# Reading the interface between a minibinder and CyaY

The surface this binder covers combines a helix bearing a tryptophan and acidic side chains, a polar loop just before that helix, and the tail that follows it. It belongs to the iron donor protein CyaY from Acidobacteriota, and the binder is a helical minibinder of 81 residues.

Target sequence: MDEQEFKSRADEALQEICEAVNEAAEDYEGFEADFSSGALAVEFDAPPAKFVVSPNTPVRQVWVSAHTRSFKLDWNAEREEFVFAETNQTLLELIEWAIGKQIGREVVL

Starting binder sequence: GKSKEELLAEQRKYLAELKALIEAGAPVSALEEVVQLIFKAKEAFLDDYGMKGLVSDEERIESRDIFKEVMGLYNAYKASQ

Backbone model:
């Protein structure tokens, strides 16, 4: 995947997830997402926490920082998704898990 | 603890119970209790198996699809009350 295609795919994915998270936040309260400067942040009120989702262009990966862990996702062309190879979860599914673990109930994005 | 098969079966069972409560016109609080039970089963399924790479794609997708259906039914029922 060339650099420009990666940047476009990552930007689209993060924008879509930001919109999905903010829509879910209307139902679950206590968190919000902001997508700016090419990175997505999900912030939680009580207890305070912050997840960061950012592209790493040199390695063509999207990196997720959540729950004191770092997750590195590769583009899967067949699925047209960024995928965490260890669990085969998409970026969306990984964020769903991370938010659900944080708030103590499952979210559907 | 419970096997991944048992935890997935619990999720299926609770989805069926949620549907029965809706058909019976149960109070929203009864549905909330069942939704919490499904969440606990899914949380254990993910923590003990899914986040360790020990579930198939089919199992992962089914667990996610069950909860998507649960929340859709619950939210629609709550809005109708």
């Amino acid at each position: 995947m060339d650099e420009q295609e990666f940047k476009s795919r990552a930007d689209e994915a993060l924008q879509e997830i930001c919109e999905a998270v903010n829509e879910a936040a209307e139902d679950y309260e206590g968190f919000e997402a902001d997508f700016s400067s090419g990175a997505l942040a999900v912030e939680f009120d009580a207890p305070p926490a912050k997840f960061v989702v950012s592209p790493n262009t040199p390695v063509r990966q999207v990196w997720v920082s959540a729950h004191t862990r770092s997750f590195k996702l590769d583009w899967n062309a067949e699925r047209e998704e960024f995928v965490f190879a260890e669990t085969n979860q998409t970026l969306l599914e990984l964020i769903e898990w991370a938010i659900g673990k944080q708030i103590g109930r499952e979210v559907v994005l | 603890g419970k096997s991944k098969e048992e935890l997935l079966a619990e999720q299926r069972k609770y989805l069926a119970e949620l549907k029965a409560l809706i058909e019976a016109g149960a109070p929203v609080s009864a549905l909330e209790e069942v939704v919490q039970l499904i969440f606990k089963a899914k949380e254990a399924f993910l923590d003990d198996y899914g986040m360790k790479g020990l579930v198939s794609d089919e199992e992962r997708i089914e667990s996610r699809d069950i909860f998507k259906e649960v929340m859709g039914l619950y939210n629609a029922y709550k809005a109708s009350q």

Every structure and every shift in binding here comes from computation, not measurement. Each design modifies the best design so far, initially the starting binder.

## 1. L46F

L46, on the binder's second helix, rests against the target's W97. True or false: L46F strengthens predicted binding.

False; it becomes far weaker. The binder cannot be placed reliably, so the new contacts are unknown. A rigid ring may fit poorly where leucine meets the tryptophan.

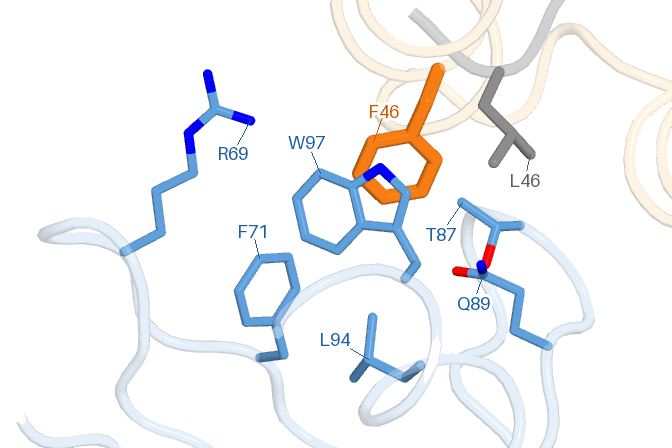
L46F near target F71, L94 and W97, with the old side chain gray, the new one orange and target residues blue. Throughout, dashed lines are the polar contacts of just the one model drawn; the text goes by what most predictions agree on, which may be fewer bonds.

## 2. L46D

Is modelled binding worse or better with L46D, which puts an acid in place of that leucine beside target W97?

Worse, and no dependable pose emerges. A charged group probably makes a poor partner for the greasy ring. Both changes suggest that this spot suits a hydrophobic side chain of leucine's shape.

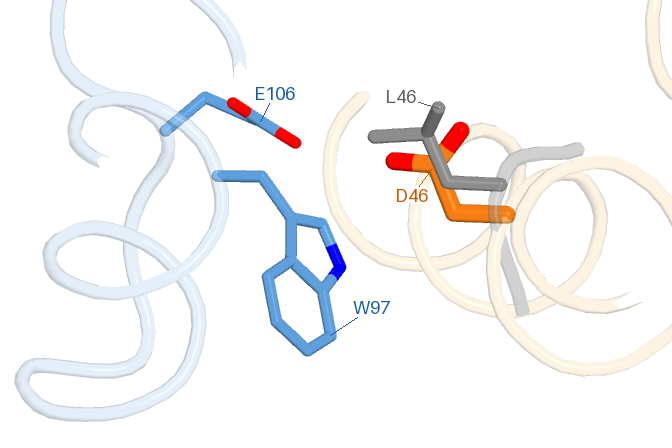
L46D with target W97 and E106.

## 3. M51W

Binder M51 lies against target Q89 and W97. Is it true that M51W would leave binding unaffected?

No, binding is predicted to drop. The variant's placement is uncertain, but a broad indole may be unable to follow the surface as flexible methionine does.

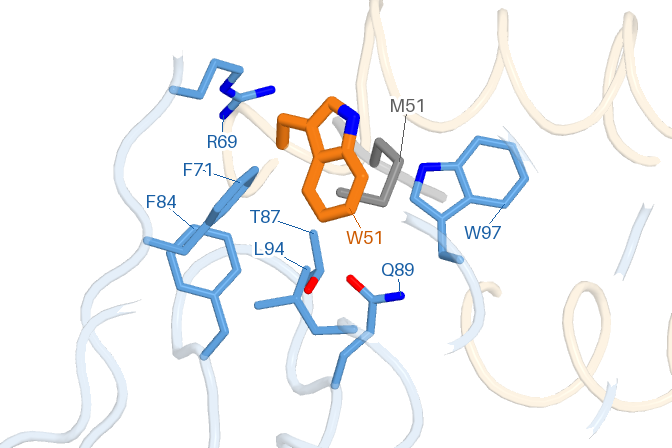
M51W among target F71, Q89, L94 and W97.

## 4. M51H

M51H offers target Q89 and W97 a small, polar ring instead of methionine. Is this variant expected to bind better, worse or the same as the best design so far?

Far worse, with no trustworthy pose. Histidine is smaller than tryptophan, so bulk alone seems an unlikely explanation; shape and polarity may both matter.

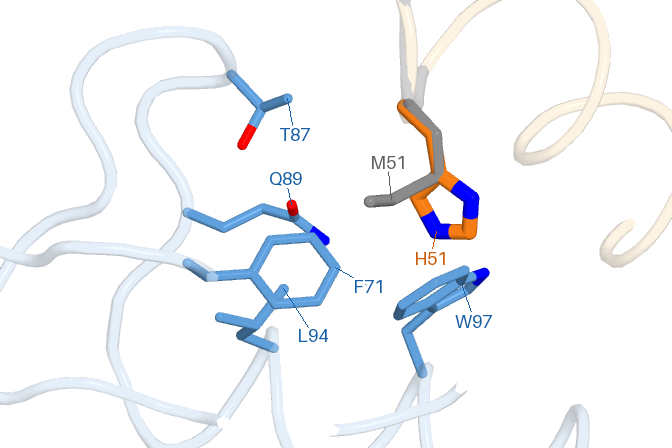
M51H laid onto the earlier design's pose, near target Q89 and W97.

## 5. G53H

G53, in a binder loop, only grazes target E86 and T87. What verdict would you give G53H?

Unfavorable; computed binding falls sharply, and the complex is left uncertain. Such slight contact does not explain the loss. Perhaps the turn needs glycine's backbone freedom, or has no room for a side chain.

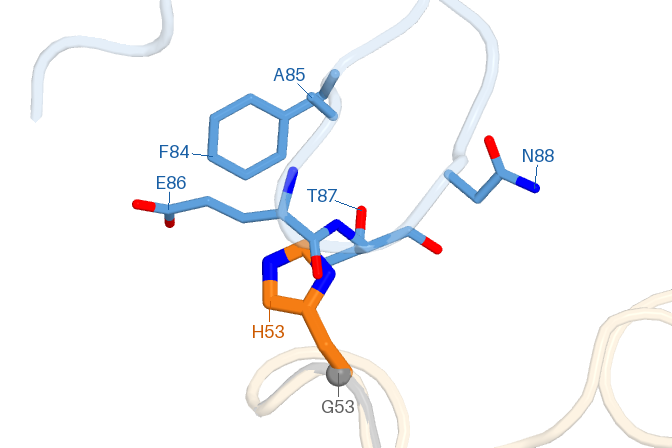
G53H overlaid on the earlier pose, beside target E86, T87 and N88.

## 6. R60N

R60, on the binder's third helix, forms a salt bridge with target E93 and a hydrogen bond to the backbone of target N88. It also presses against the target's N88 and Q89, near the like charge of R79. True or false: R60N improves predicted binding.

False; binding weakens, and no pose is convincing. Asparagine is neutral and probably too short to keep these links, which may outweigh any relief from repulsion.

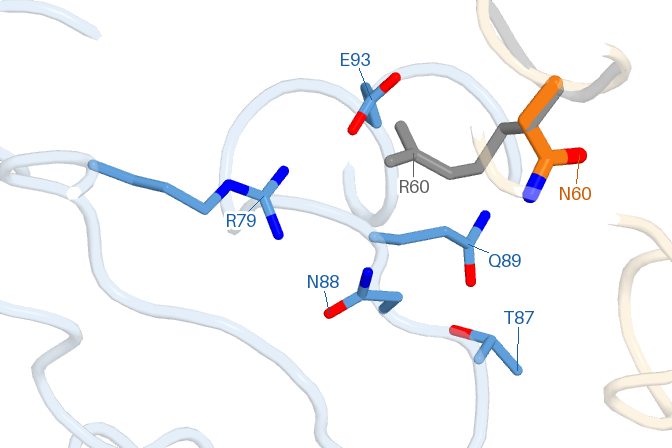
R60N overlaid on the earlier pose, with target R79, N88 and E93.

## 7. K42H

K42, on the binder's second helix, lies along target E106 and pairs with its charge. Is predicted binding worse or better with K42H?

Much worse. The new contacts cannot be assigned, but histidine, shorter and mostly uncharged, would be unlikely to preserve the salt bridge.

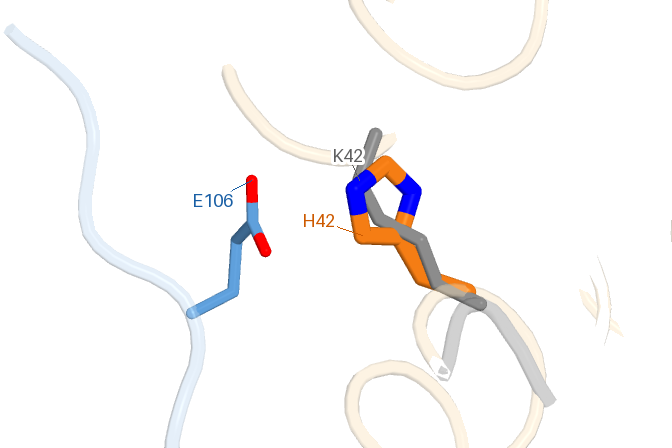
K42H overlaid on the earlier pose, next to target E106.

## 8. D57E

D57, early in the binder's third helix, hydrogen-bonds to target N88. Is it true that D57E would leave binding unaffected?

No, modelled binding drops steeply, leaving no reliable arrangement to inspect. The charge is the same, so the extra carbon may carry the acid out of position for that bond.

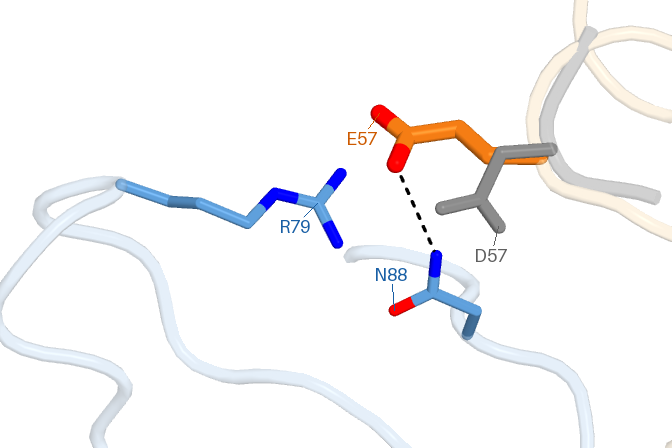
D57E with target R79 and N88.

## 9. M51F

M51F replaces the methionine touching target Q89 and W97 with a wholly nonpolar ring. Can you tell whether it is better, worse or the same as the best design so far?

Far worse in predicted binding, with the pose unresolved. Hydrophobicity alone apparently does not satisfy this site.

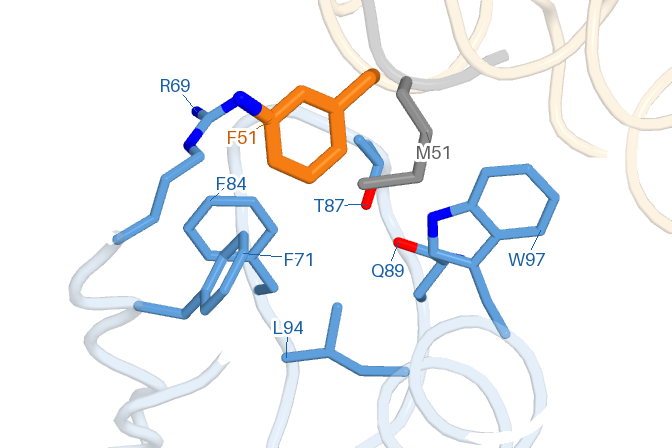
M51F near target F71, Q89 and W97.

## 10. E43M

E43, on the binder's second helix, has no consistent contact with the target. What is your verdict on E43M?

Favorable; predicted binding rises greatly, and the change is carried forward. M43 settles against target W97 and K101. Binder M51 adds contacts with target F71 and L94, while binder K42 loses its packing against target E106. The gain plausibly comes from covering nonpolar surface, removing an acid near an acidic region, or both.

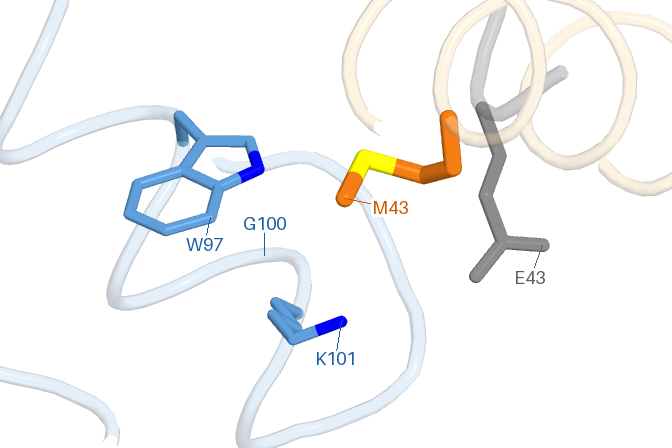
E43M with target W97, G100 and K101.

## 11. M51F alongside M43

With M43 in place, binder M51 touches target F71, Q89, L94 and W97 and has a backbone hydrogen bond with target R69. True or false: M51F now strengthens computed binding.

False; it is again far weaker, without a credible pose. The ring seems to fit poorly whichever of the two residues occupies binder position 43.

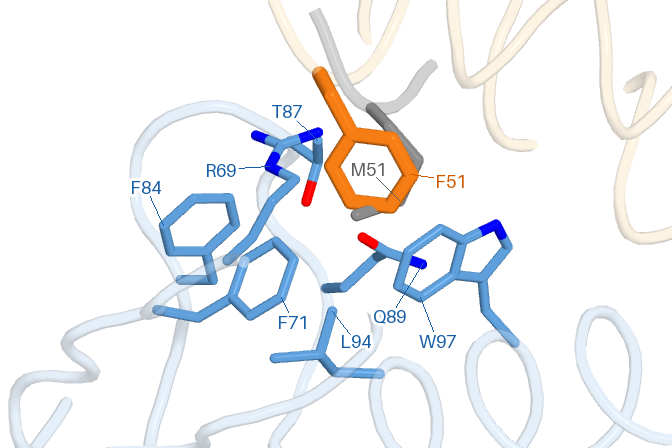
M51F among target R69, F71, L94 and W97.

## 12. F39Y

F39, on the binder's second helix, covers target G100, G104, R105 and E106. Is predicted binding worse or better with F39Y?

Neither; it is about the same, so F39 stays. Tyrosine hydrogen-bonds to the backbone of target G100 and R105 and leans on target R105 and E106. Those bonds may only repay the cost of taking its hydroxyl out of water.

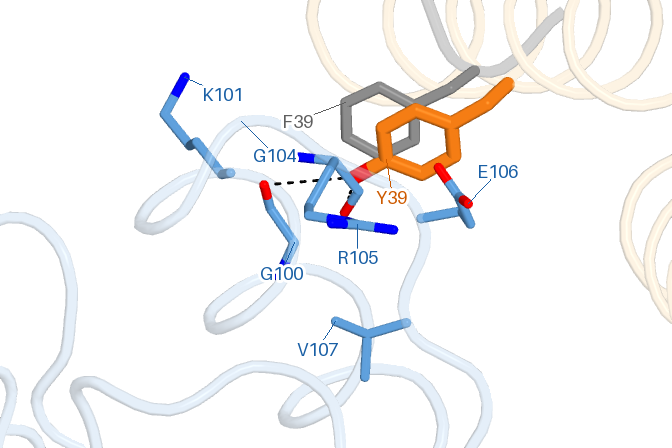
F39Y beside target G100, R105 and E106.

## 13. R60Y

Binder R60 still pairs with target E93 and touches the target's N88 and Q89, close to R79. Would R60Y leave binding unaffected?

No, a large drop is predicted, and the binder's position becomes doubtful. Tyrosine, like asparagine, lacks the positive charge, suggesting that arginine's ability to reach and pair with the target's acid matters.

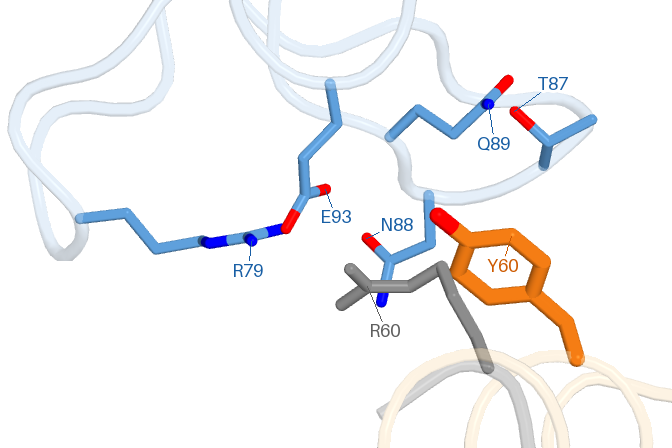
R60Y with target N88, Q89 and E93.

## 14. F39Q

F39Q trades the ring lying over target G100, G104, R105 and E106 for a flexible amide. Is it better, worse or the same as the best design so far?

Far better in modelled binding, so F39Q is kept along with E43M. Q39 rests on target E106 and hydrogen-bonds to its backbone, and binder K42 regains its packing there. Binder M43 shifts from target W97 and K101 to G104 and E106, while binder D47 loses a salt bridge with target K101. Since tyrosine also makes backbone bonds, the benefit may lie in how the slimmer glutamine lets its neighbors gather around the target's tail.

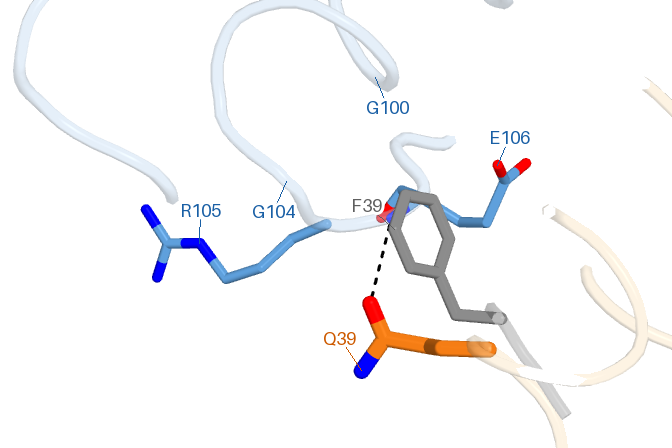
F39Q beside target G104, R105 and E106.

## 15. N75K

N75, late in the binder's third helix, makes no lasting target contact. What verdict does N75K deserve?

Neutral; predicted binding is essentially flat, and the change is not kept. K75 forms a salt bridge with target D27, while binder D47 loses its hydrogen bond to target W97. These may cancel, or a charge pair at the rim may simply be worth little.

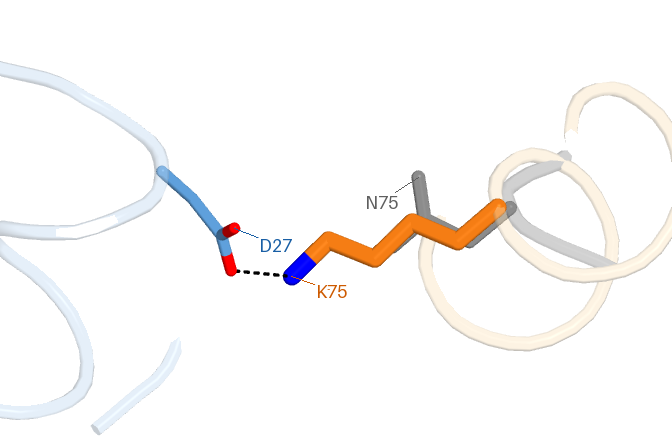
N75K with target D27.

## 16. F67I

F67, on the binder's third helix, sits against target E106 and V108. True or false: F67I tightens predicted binding.

False; binding gets weaker. I67 reaches only target V108, and binder K42 loses its salt bridge with target E106, although binder M51 gains contact with target L94. The larger ring probably helps hold the tail in place for that charge pair.

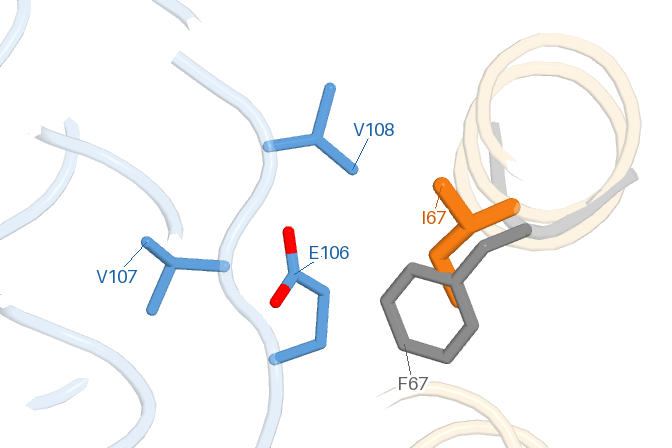
F67I near target E106, V107 and V108.

## 17. D47M

D47, on the binder's second helix, hydrogen-bonds to target W97. Is computed binding worse or better with D47M?

Neither; it hardly moves, and D47 stays. Methionine gives up the bond and merely brushes target K101, which suggests that the bond contributes little.

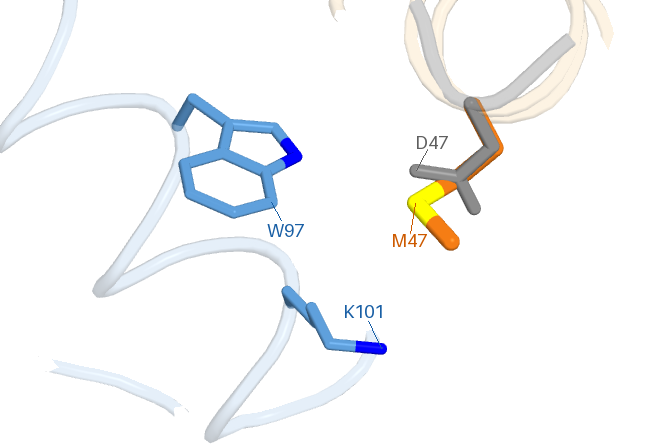
D47M with target W97 and K101.

## 18. R64K

R64, on the binder's third helix, lies against target E93 and forms a salt bridge with target E96. Is it true that R64K would leave binding unaffected?

No, binding is expected to drop. Lysine still touches target E93 but now pairs with it instead of E96. Arginine's longer reach probably matters, since binder R60 already engages the target's E93.

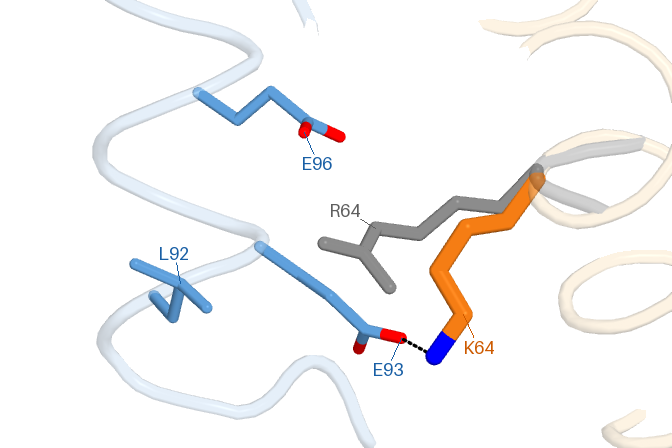
R64K near target L92, E93 and E96.

## 19. M51V

Binder M51 now packs only against target W97. Is M51V better, worse or the same as the best design so far?

Far worse in predicted binding. Valine also touches target W97, so the contacts do not explain the loss. Its short, branched side chain may fill the space less well.

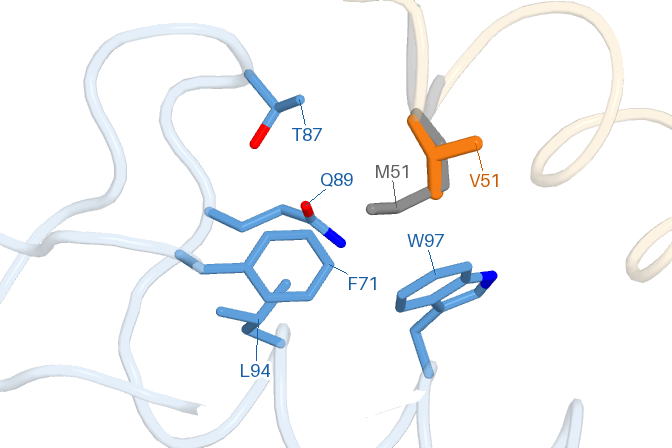
M51V among target F71, Q89, L94 and W97.

## What this target wants from a binder

The best design overall carries E43M and F39Q and is predicted to bind far better than the start.

Final sequence: GKSKEELLAEQRKYLAELKALIEAGAPVSALEEVVQLIQKAKMAFLDDYGMKGLVSDEERIESRDIFKEVMGLYNAYKASQ

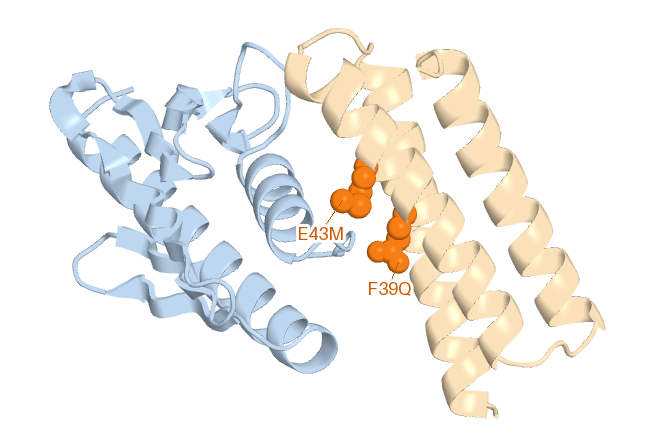
The whole final complex, with the target pale blue, the binder pale orange and the side chains from F39Q and E43M as orange spheres.

Along the target's tail, the predictions favor a cluster around E106: binder Q39 to bond with its backbone, M43 to pack beside it, K42 to pair with its charge, and the ring of F67 to span it and target V108. Binder K68 and M71 also touch that valine, but are untested.

At target W97, they favor nonaromatic, hydrophobic side chains, specifically leucine at binder position 46 and long, flexible methionine at 51. Across the polar loop and acidic helix face, they favor glycine at binder position 53, a short acid at 57 for target N88, and arginines at 60 and 64 for target E93 and E96.

On the binder, the predictions argue against rings or valine at 51, phenylalanine or aspartate at 46, glutamate at 43, and loss of positive charge at 42 or 60. The changes tried at 47 and 75 make little difference. Even D57E and R64K, which preserve charge, weaken predicted binding, so reach and shape appear to matter here alongside charge.